# Fitting a minibinder to a helical face of a phosphatase

How does a small protein cover a surface where oily side chains lie among polar groups, exposed backbone and positive charges? Burying hydrocarbon is generally favorable, but burying a polar group without a partner has a cost. The target here, a phosphatase, poses this problem to a 92-residue minibinder. Every structure and binding change below is computed by a predictive model, not measured.

Target sequence: MTTVIAPPRAAVAFDLEGGLIDVSGIHHLAHDASQFHRASLGCPANLTVLAAAHRALRDGKAVLVMTGGDRRLEQLVRVWLGQYGVPAAMVLMRCRGDYRPGAVVKRERLRAVHRQFPSLTVWSADPNVTRLSEPDGIDVVALPGYWGDTQ

Starting binder: SGKISDKEKKKVEKKIAKIRKKQVKELEKVRDKFKGLGEAGDGDFYKDIDKVLEKYAKKINKVLANVDDYDFIISIFNQIVADIDPIWAEYR

Computed backbone of the complex, before any changes:
Amino acid sequence: MTTVIAPPRAAVAFDLEGGLIDVSGIHHLAHDASQFHRASLGCPANLTVLAAAHRALRDGKAVLVMTGGDRRLEQLVRVWLGQYGVPAAMVLMRCRGDYRPGAVVKRERLRAVHRQFPSLTVWSADPNVTRLSEPDGIDVVALPGYWGDTQ
Amino acid sequence: SGKISDKEKKKVEKKIAKIRKKQVKELEKVRDKFKGLGEAGDGDFYKDIDKVLEKYAKKINKVLANVDDYDFIISIFNQIVADIDPIWAEYR
């Protein structure tokens, strides 16, 4: 018996703050994560990254969005994405009360989705996300202009 | 979390409806400007859309500044997203 297996769908994961969202105007808020995440939703798009997200959608890839914000902000995040025409298949967020570094949470989520999408690319300005994702076999697009904690 | 009265919601919705109409008209002008250019105009298209969204976000947020009702605010923005969806659907 021969079974034709459809090729797996590819996915592209975009960091939200400092990725899709241009947070250069709110660097002064980076010391307070809650205030920073709320303020980022008033910032404009990073046009280069937005174009890449739309290209991924036109190519039939799943678009995933990662944020260091917690689930209380999910509806506002989806509003921002909707205004810029980015229908995210998944929004990867931390649970309320999860105070681990954002890169740790993001890496855990990326590993989980990588099991669903063997072809996975991540776009992030955070070197703790990009450097640590490469050994897991995840393709990386490193963005300039890291907004926050260098760690 | 506060709630505003139905009377106040209607007043806010009327102000927002005027802003939404103007935003849609400007977004349609951007769409029409790039009609037939295909992907050759992609960068300028996103730039022009972003300018319109930023301009009208300021106006919308000014109307909503004193509204202390989260579910109502989300409902307003969902209506705005629905206005914009056809512009993005045509482009995608």
């Amino acid at each position: 018996m021969t079974t034709v297996i459809a090729p797996p769908r590819a996915a592209v994961a975009f960091d939200l703050e400092g990725g899709l969202i241009d947070v250069s105007g709110i660097h002064h808020l980076a010391h307070d994560a809650s205030q920073f995440h709320r303020a980022s939703l008033g910032c404009p798009a990073n046009l280069t990254v937005l174009a890449a997200a739309h290209r991924a959608l036109r190519d039939g890839k799943a678009v995933l969005v990662m944020t260091g914000g917690d689930r209380r902000l999910e509806q506002l995040v989806r509003v921002w994405l909707g205004q810029y025409g980015v229908p995210a298949a998944m929004v990867l967020m931390r649970c309320r009360g999860d105070y681990r570094p954002g890169a740790v949470v993001k890496r855990e989520r990326l590993r989980a989705v990588h099991r669903q999408f063997p072809s996975l690319t991540v776009w992030s300005a955070d070197p703790n996300v990009t450097r640590l994702s490469e050994p897991d076999g995840i393709d990386v697009v490193a963005l300039p202009g890291y907004w926050g904690d260098t760690q | 979390s506060g709630k505003i009265s139905d009377k106040e919601k209607k007043k806010v919705e009327k102000k927002i409806a005027k802003i939404r109409k103007k935003q849609v008209k400007e977004l349609e002008k951007v769409r029409d400007k790039f009609k037939g250019l295909g992907e050759a105009g992609d960068g300028d298209f996103y730039k022009d859309i972003d300018k319109v969204l930023e301009k009208y976000a300021k106006k919308i947020n000014k109307v909503l500044a004193n509204v202390d009702d989260y579910d109502f605010i989300i409902s307003i923005f969902n209506q705005i997203v629905a206005d914009i969806d056809p512009i993005w659907a045509e482009y995608r």

Each mutant makes one edit to the current lead, the best binder so far.

## The binder's second and third helices

Q: Up, down or flat: where does predicted binding go with phenylalanine in place of Trp88?

A: Far down. On the third helix, Trp88 lies against target His54, Tyr84 and Gly85 and hydrogen-bonds to the backbone of Gln83. Phenylalanine is smaller and lacks the ring NH, which may matter, but the mutant has no reliable modelled position to inspect.

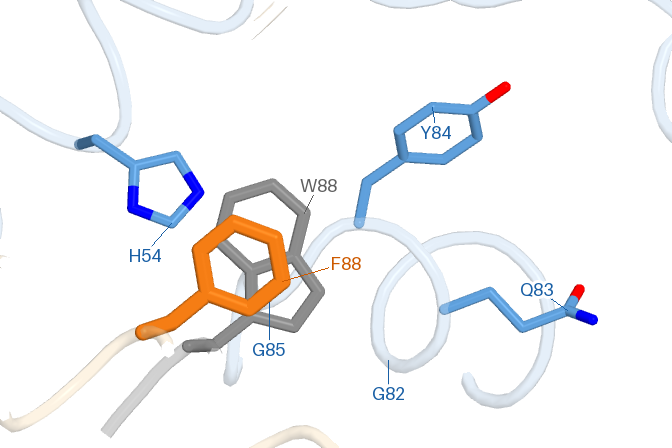
Phenylalanine (orange) in place of Trp88 (gray), with target His54, Gln83, Tyr84 and Gly85 (blue). Only one of the repeated predictions is pictured each time, with dashes for its possible hydrogen bonds; only those that persist from model to model count as bonds in the text.

Q: Does arginine in place of Tyr70 reduce predicted affinity?

A: Yes, it does. This third-helix position trades contact with target Leu76 for hydrogen bonds to Gln75 and the Arg72 backbone. Elsewhere, binder Asp42 loses its salt bridge to target Arg58. A positive charge near Arg72 may cost more than the new bonds repay.

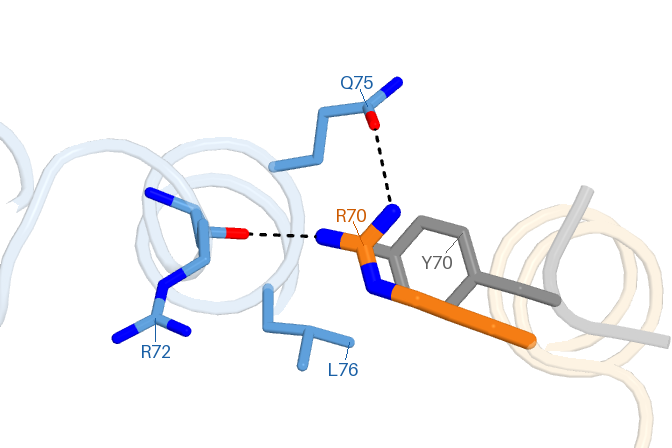
Arginine in place of Tyr70, with target Arg72, Gln75 and Leu76.

Q: Is the mutant with tryptophan in place of Asp50 expected to bind worse?

A: Yes, much worse. On the second helix, Asp50 touches target Leu47 and Tyr84 and hydrogen-bonds to that tyrosine. Tryptophan touches both and adds Pro44, but the hydrogen bond goes, and binder Tyr46 leaves target Leu50. Extra surface seems a poor substitute for a small polar partner.

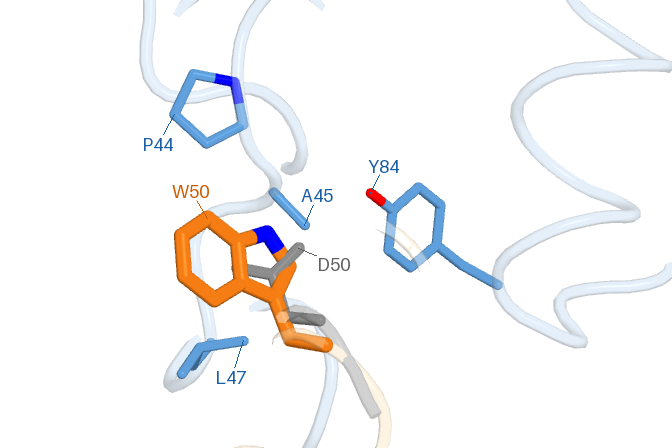
Tryptophan in place of Asp50, with target Pro44, Leu47 and Tyr84.

Q: Would one anticipate weaker binding with leucine in place of Gly43?

A: No, better binding is predicted, and this mutant becomes the current lead. Glycine makes no lasting contact, whereas leucine reaches from the second helix to target Leu47. Binder Leu53 also gains contact with target Gln83. Covering an oily side chain probably helps, as may leucine's greater preference for a helix.

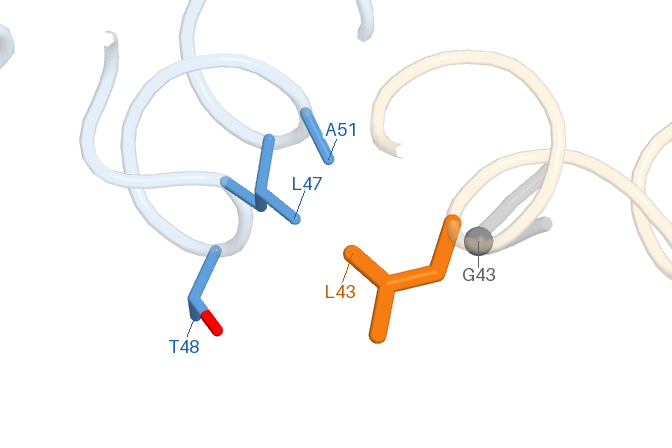
Leucine in place of Gly43, with target Leu47, Thr48 and Ala51.

## Beside the target's Arg55 and Arg58

Q: Does tryptophan in place of Glu39 affect modelled binding?

A: It seems to: binding weakens greatly. In the current lead, this second-helix glutamate only grazes target Arg58, as does tryptophan. Binder Arg92 gains contact with target His54, but binder Asp42 loses its salt bridge, and binder Leu53 and Ile84 leave target Gln83. The bulky ring may disturb how the binder sits.

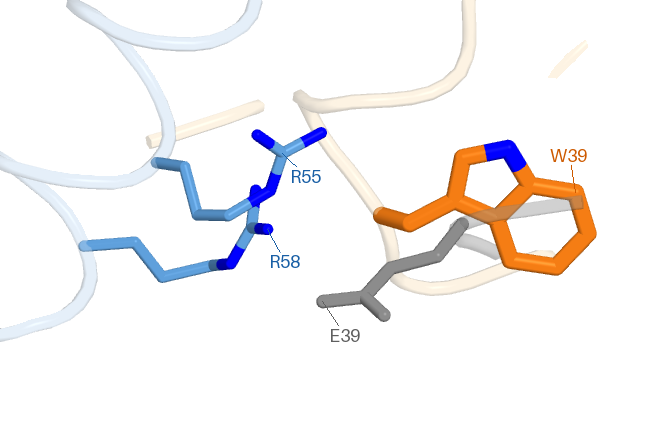
Tryptophan in place of Glu39, with target Arg55 and Arg58.

Q: With tyrosine in place of Glu39, is the binder predicted to bind less or more avidly?

A: Much less avidly. Even the glancing contact with target Arg58 disappears, while target Gln83 exchanges binder Leu53 for Val81 as a neighbor. These small shifts do not explain so large a drop.

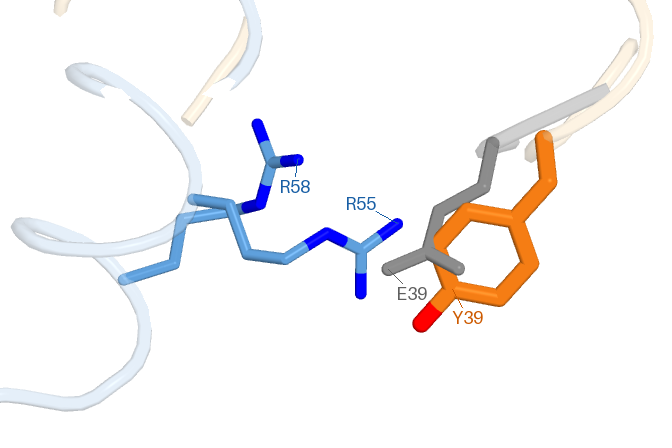
Tyrosine in place of Glu39, with target Arg55 and Arg58.

## The target helix from Leu76 to Tyr84

Q: Does valine in place of Phe77 send predicted binding up, send it down or leave it flat?

A: Sharply down. Both side chains reach from the third helix to target Val79, but in the mutant, binder Tyr70 loses target Leu76. Valine probably fills less space than the ring, and its branch next to the backbone suits helices poorly.

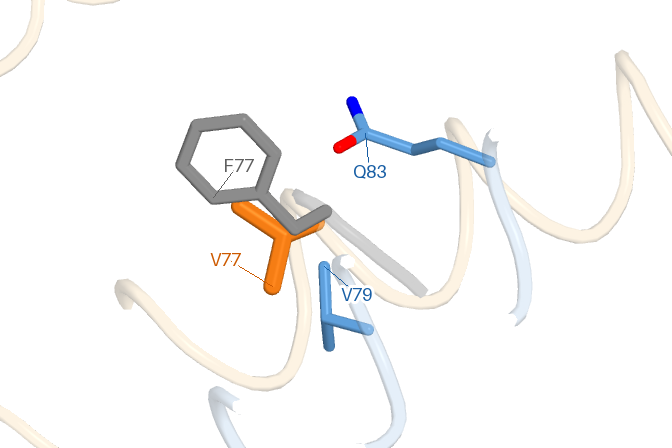
Valine in place of Phe77, with target Val79 and Gln83.

Q: Does phenylalanine in place of Tyr70 lower computed affinity?

A: No, it stays about the same, and the current lead keeps tyrosine. Either ring rests against target Leu76, so the hydroxyl appears dispensable.

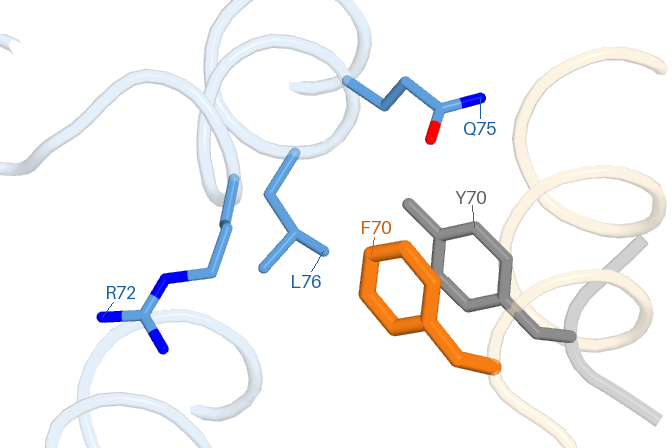
Phenylalanine in place of Tyr70, with target Arg72, Gln75 and Leu76.

Q: Is phenylalanine in place of Asp50 going to make modelled binding worse?

A: Yes, far worse. In the current lead, Asp50 touches target Pro44, Leu47 and Tyr84, and hydrogen-bonds to Tyr84 and the Ala45 backbone. Phenylalanine makes neither bond and, in a shifted pose, meets target Leu47, Leu50, Ala51 and His54. Binder Tyr46, Lys47 and Leu53 lose contacts, while Tyr70 and Phe77 gain others. Aspartate's bonds may hold the helix in register.

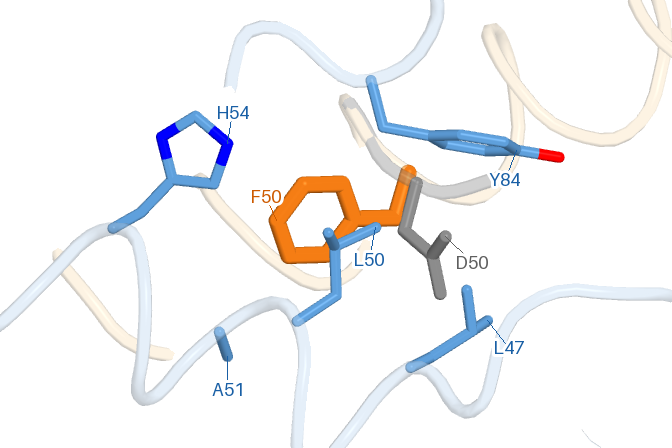
Phenylalanine in place of Asp50, with the old binder laid onto the new pose and target Leu47, Leu50, Ala51, His54 and Tyr84 drawn.

Q: Would one expect isoleucine in place of Val81 to weaken binding?

A: No, comparable binding is expected, and valine stays. On the third helix, isoleucine keeps valine's contacts with target Val79 and Gly82 and adds Gln83, which binder Leu53 then loses. The gain and loss may cancel.

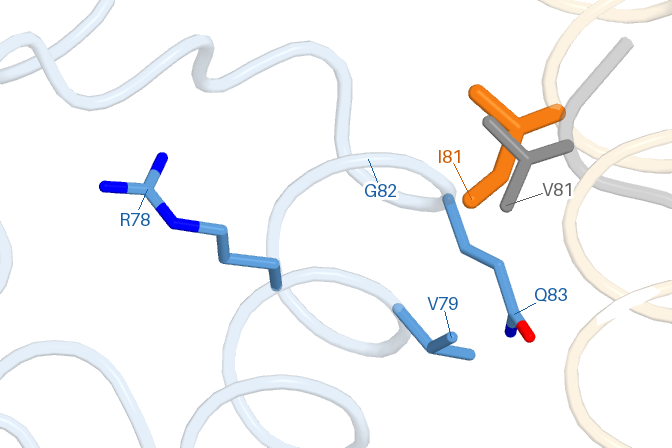
Isoleucine in place of Val81, with target Val79, Gly82 and Gln83.

## Target Leu47 and the loop before it

Q: Does alanine in place of Lys47 alter predicted binding?

A: It doesn't appear to, so lysine stays. This second-helix lysine lies along target Leu47, which alanine scarcely reaches. That contact seems to contribute little, perhaps because binder Leu43 also covers the spot.

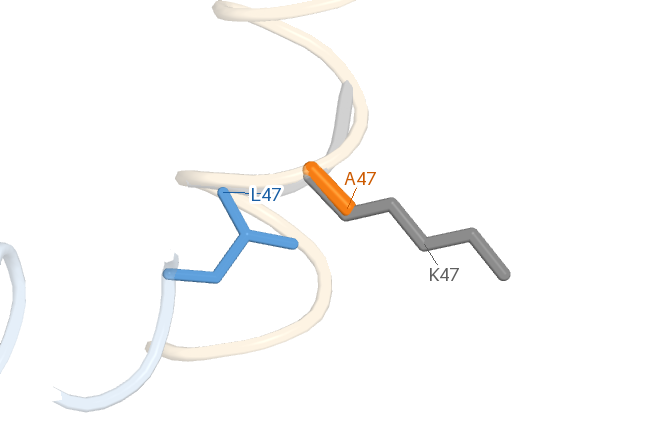
Alanine in place of binder Lys47, with target Leu47.

Q: Does methionine in place of Glu54 make the modelled binder less or more avid?

A: More avid, and the edit joins Leu43 in the current lead. Glutamate has no consistent target partner, whereas methionine extends from the second helix to target Cys43 and Pro44. Binder Asp50 gives up its contact with target Leu47. A flexible, nonpolar side chain plausibly suits these loop residues better than a charge does.

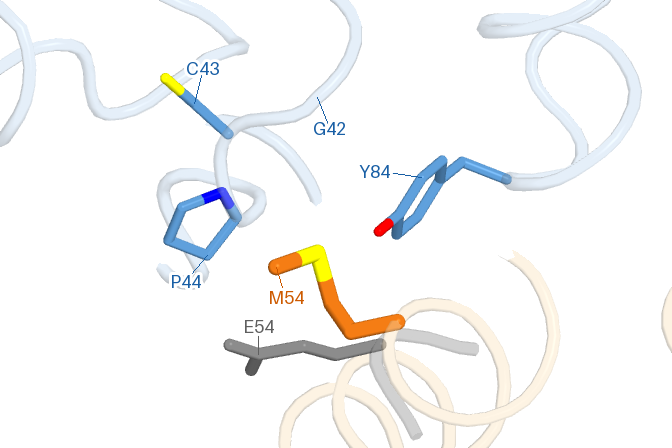
Methionine in place of Glu54, with target Gly42, Cys43, Pro44 and Tyr84.

## Aromatic contacts and the charged rim

Q: Is predicted binding up, down or flat with isoleucine in place of Phe77?

A: Down, by a lot. Contact with target Val79 persists, so the contacts alone give no explanation. As with valine, a branched aliphatic side chain seems unable to stand in for the broad ring.

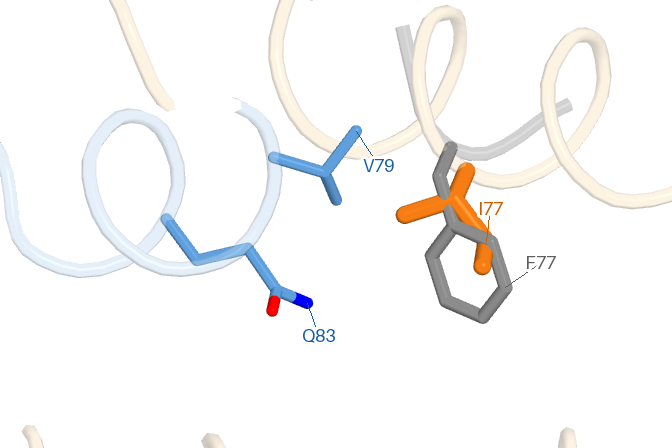
Isoleucine in place of Phe77, with target Val79 and Gln83.

Q: Does glutamate in place of Asp42 reduce expected affinity?

A: No, it leaves it much as it is, and aspartate stays. Either acid forms a salt bridge from the second helix to target Arg58, whose flexible side chain presumably accommodates the extra length.

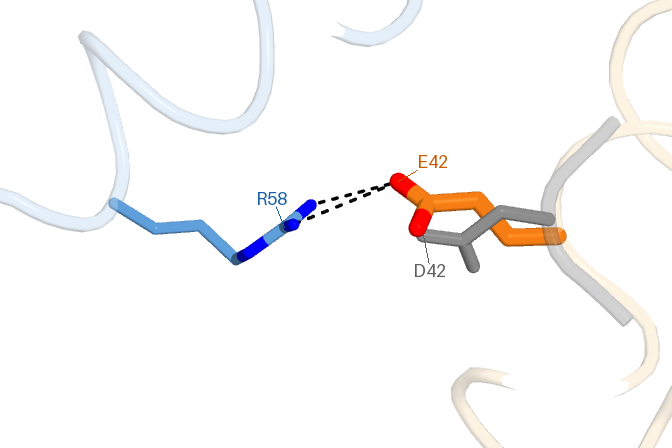
Glutamate in place of Asp42, with target Arg58.

Q: Is the mutant with leucine in place of Trp88 predicted to bind worse?

A: Yes, much worse. Leucine retains target Tyr84 but loses His54, Gly85 and the hydrogen bond to the Gln83 backbone. A new hydrogen bond from binder Tyr46 to target His54 does not compensate. Tryptophan's breadth and its NH may both matter; neither mutant at this position separates them.

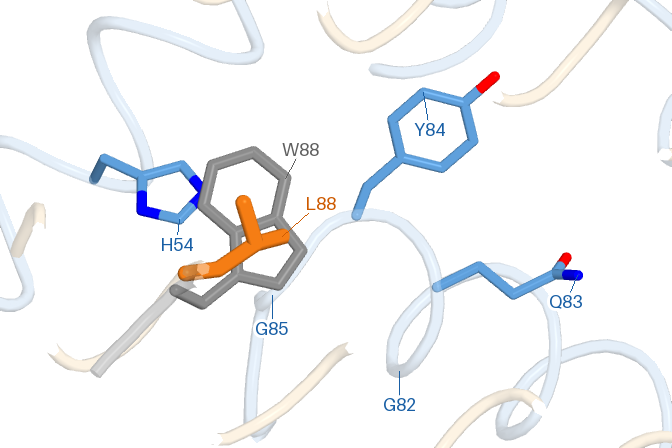
Leucine in place of Trp88, with target His54, Gln83, Tyr84 and Gly85.

Q: Would one anticipate poorer binding with leucine in place of Glu39?

A: No, similar binding is predicted, and glutamate stays. In the current lead, Glu39 forms salt bridges with target Arg55 and Arg58, while leucine merely brushes Arg58. Salt bridges compete with water, which may explain why losing these costs so little.

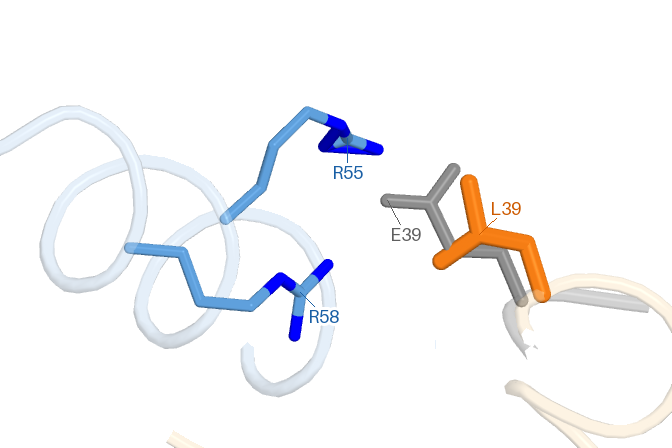
Leucine in place of Glu39, with target Arg55 and Arg58.

Q: Does glutamine in place of Glu39 change computed binding?

A: Apparently not, and the edit is not kept. Glutamine has nearly the same shape without the charge, and it loses the salt bridges without finding another partner. This suggests that the aromatic mutants here suffer from bulk more than from lost charge, though they come from an earlier lead.

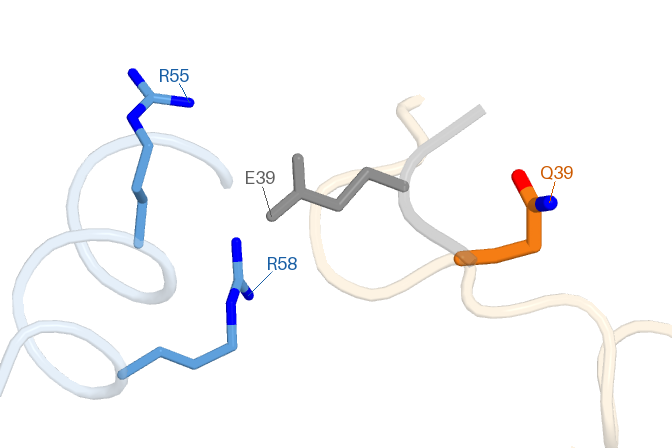
Glutamine in place of Glu39, with target Arg55 and Arg58.

Q: With glutamine in place of Tyr70, is predicted binding less or more avid?

A: About equally avid, so tyrosine stays. Glutamine gives up target Leu76 and settles on nothing else. The ring therefore seems optional, which points to arginine's own properties, perhaps its charge, as the earlier problem.

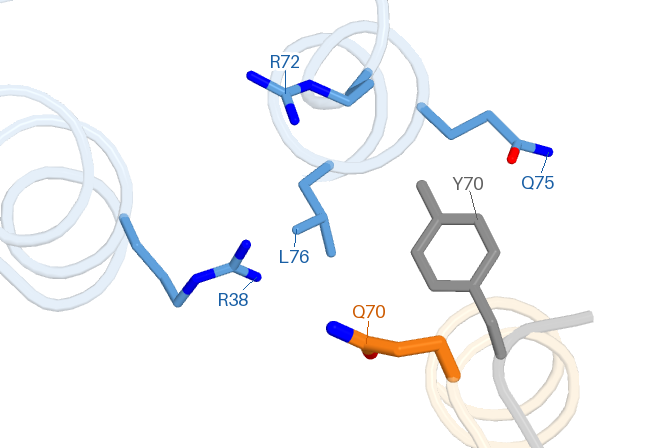
Glutamine in place of Tyr70, with target Arg38, Arg72, Gln75 and Leu76.

## The whole interface

The best design carries leucine in place of Gly43 and methionine in place of Glu54. It is predicted to bind far better than the start, and its interface is modelled with confidence.

Final binder: SGKISDKEKKKVEKKIAKIRKKQVKELEKVRDKFKGLGEAGDLDFYKDIDKVLMKYAKKINKVLANVDDYDFIISIFNQIVADIDPIWAEYR

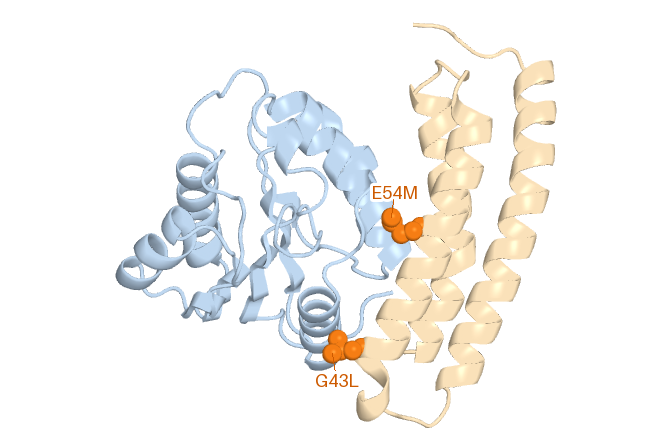
The final complex, with the target pale blue, the binder pale orange, and binder Leu43 and Met54 as orange spheres.

What does this target want from a binder? The predictions favor tryptophan at binder position 88, against target His54, Tyr84 and Gly85 and bonded to the Gln83 backbone. They favor phenylalanine at 77 over target Val79, and aspartate at 50, bonded to target Tyr84 and the Ala45 backbone. Around these anchors they reward nonpolar reach, with leucine at 43 meeting target Leu47 and methionine at 54 meeting target Cys43 and Pro44.

The predictions are more permissive elsewhere on the binder, accepting either acid at 42, alanine at 47, isoleucine at 81, phenylalanine or glutamine at 70, and leucine or glutamine at 39. They disfavor smaller side chains at 77 and 88, aromatic rings at 39 and 50, and arginine at 70.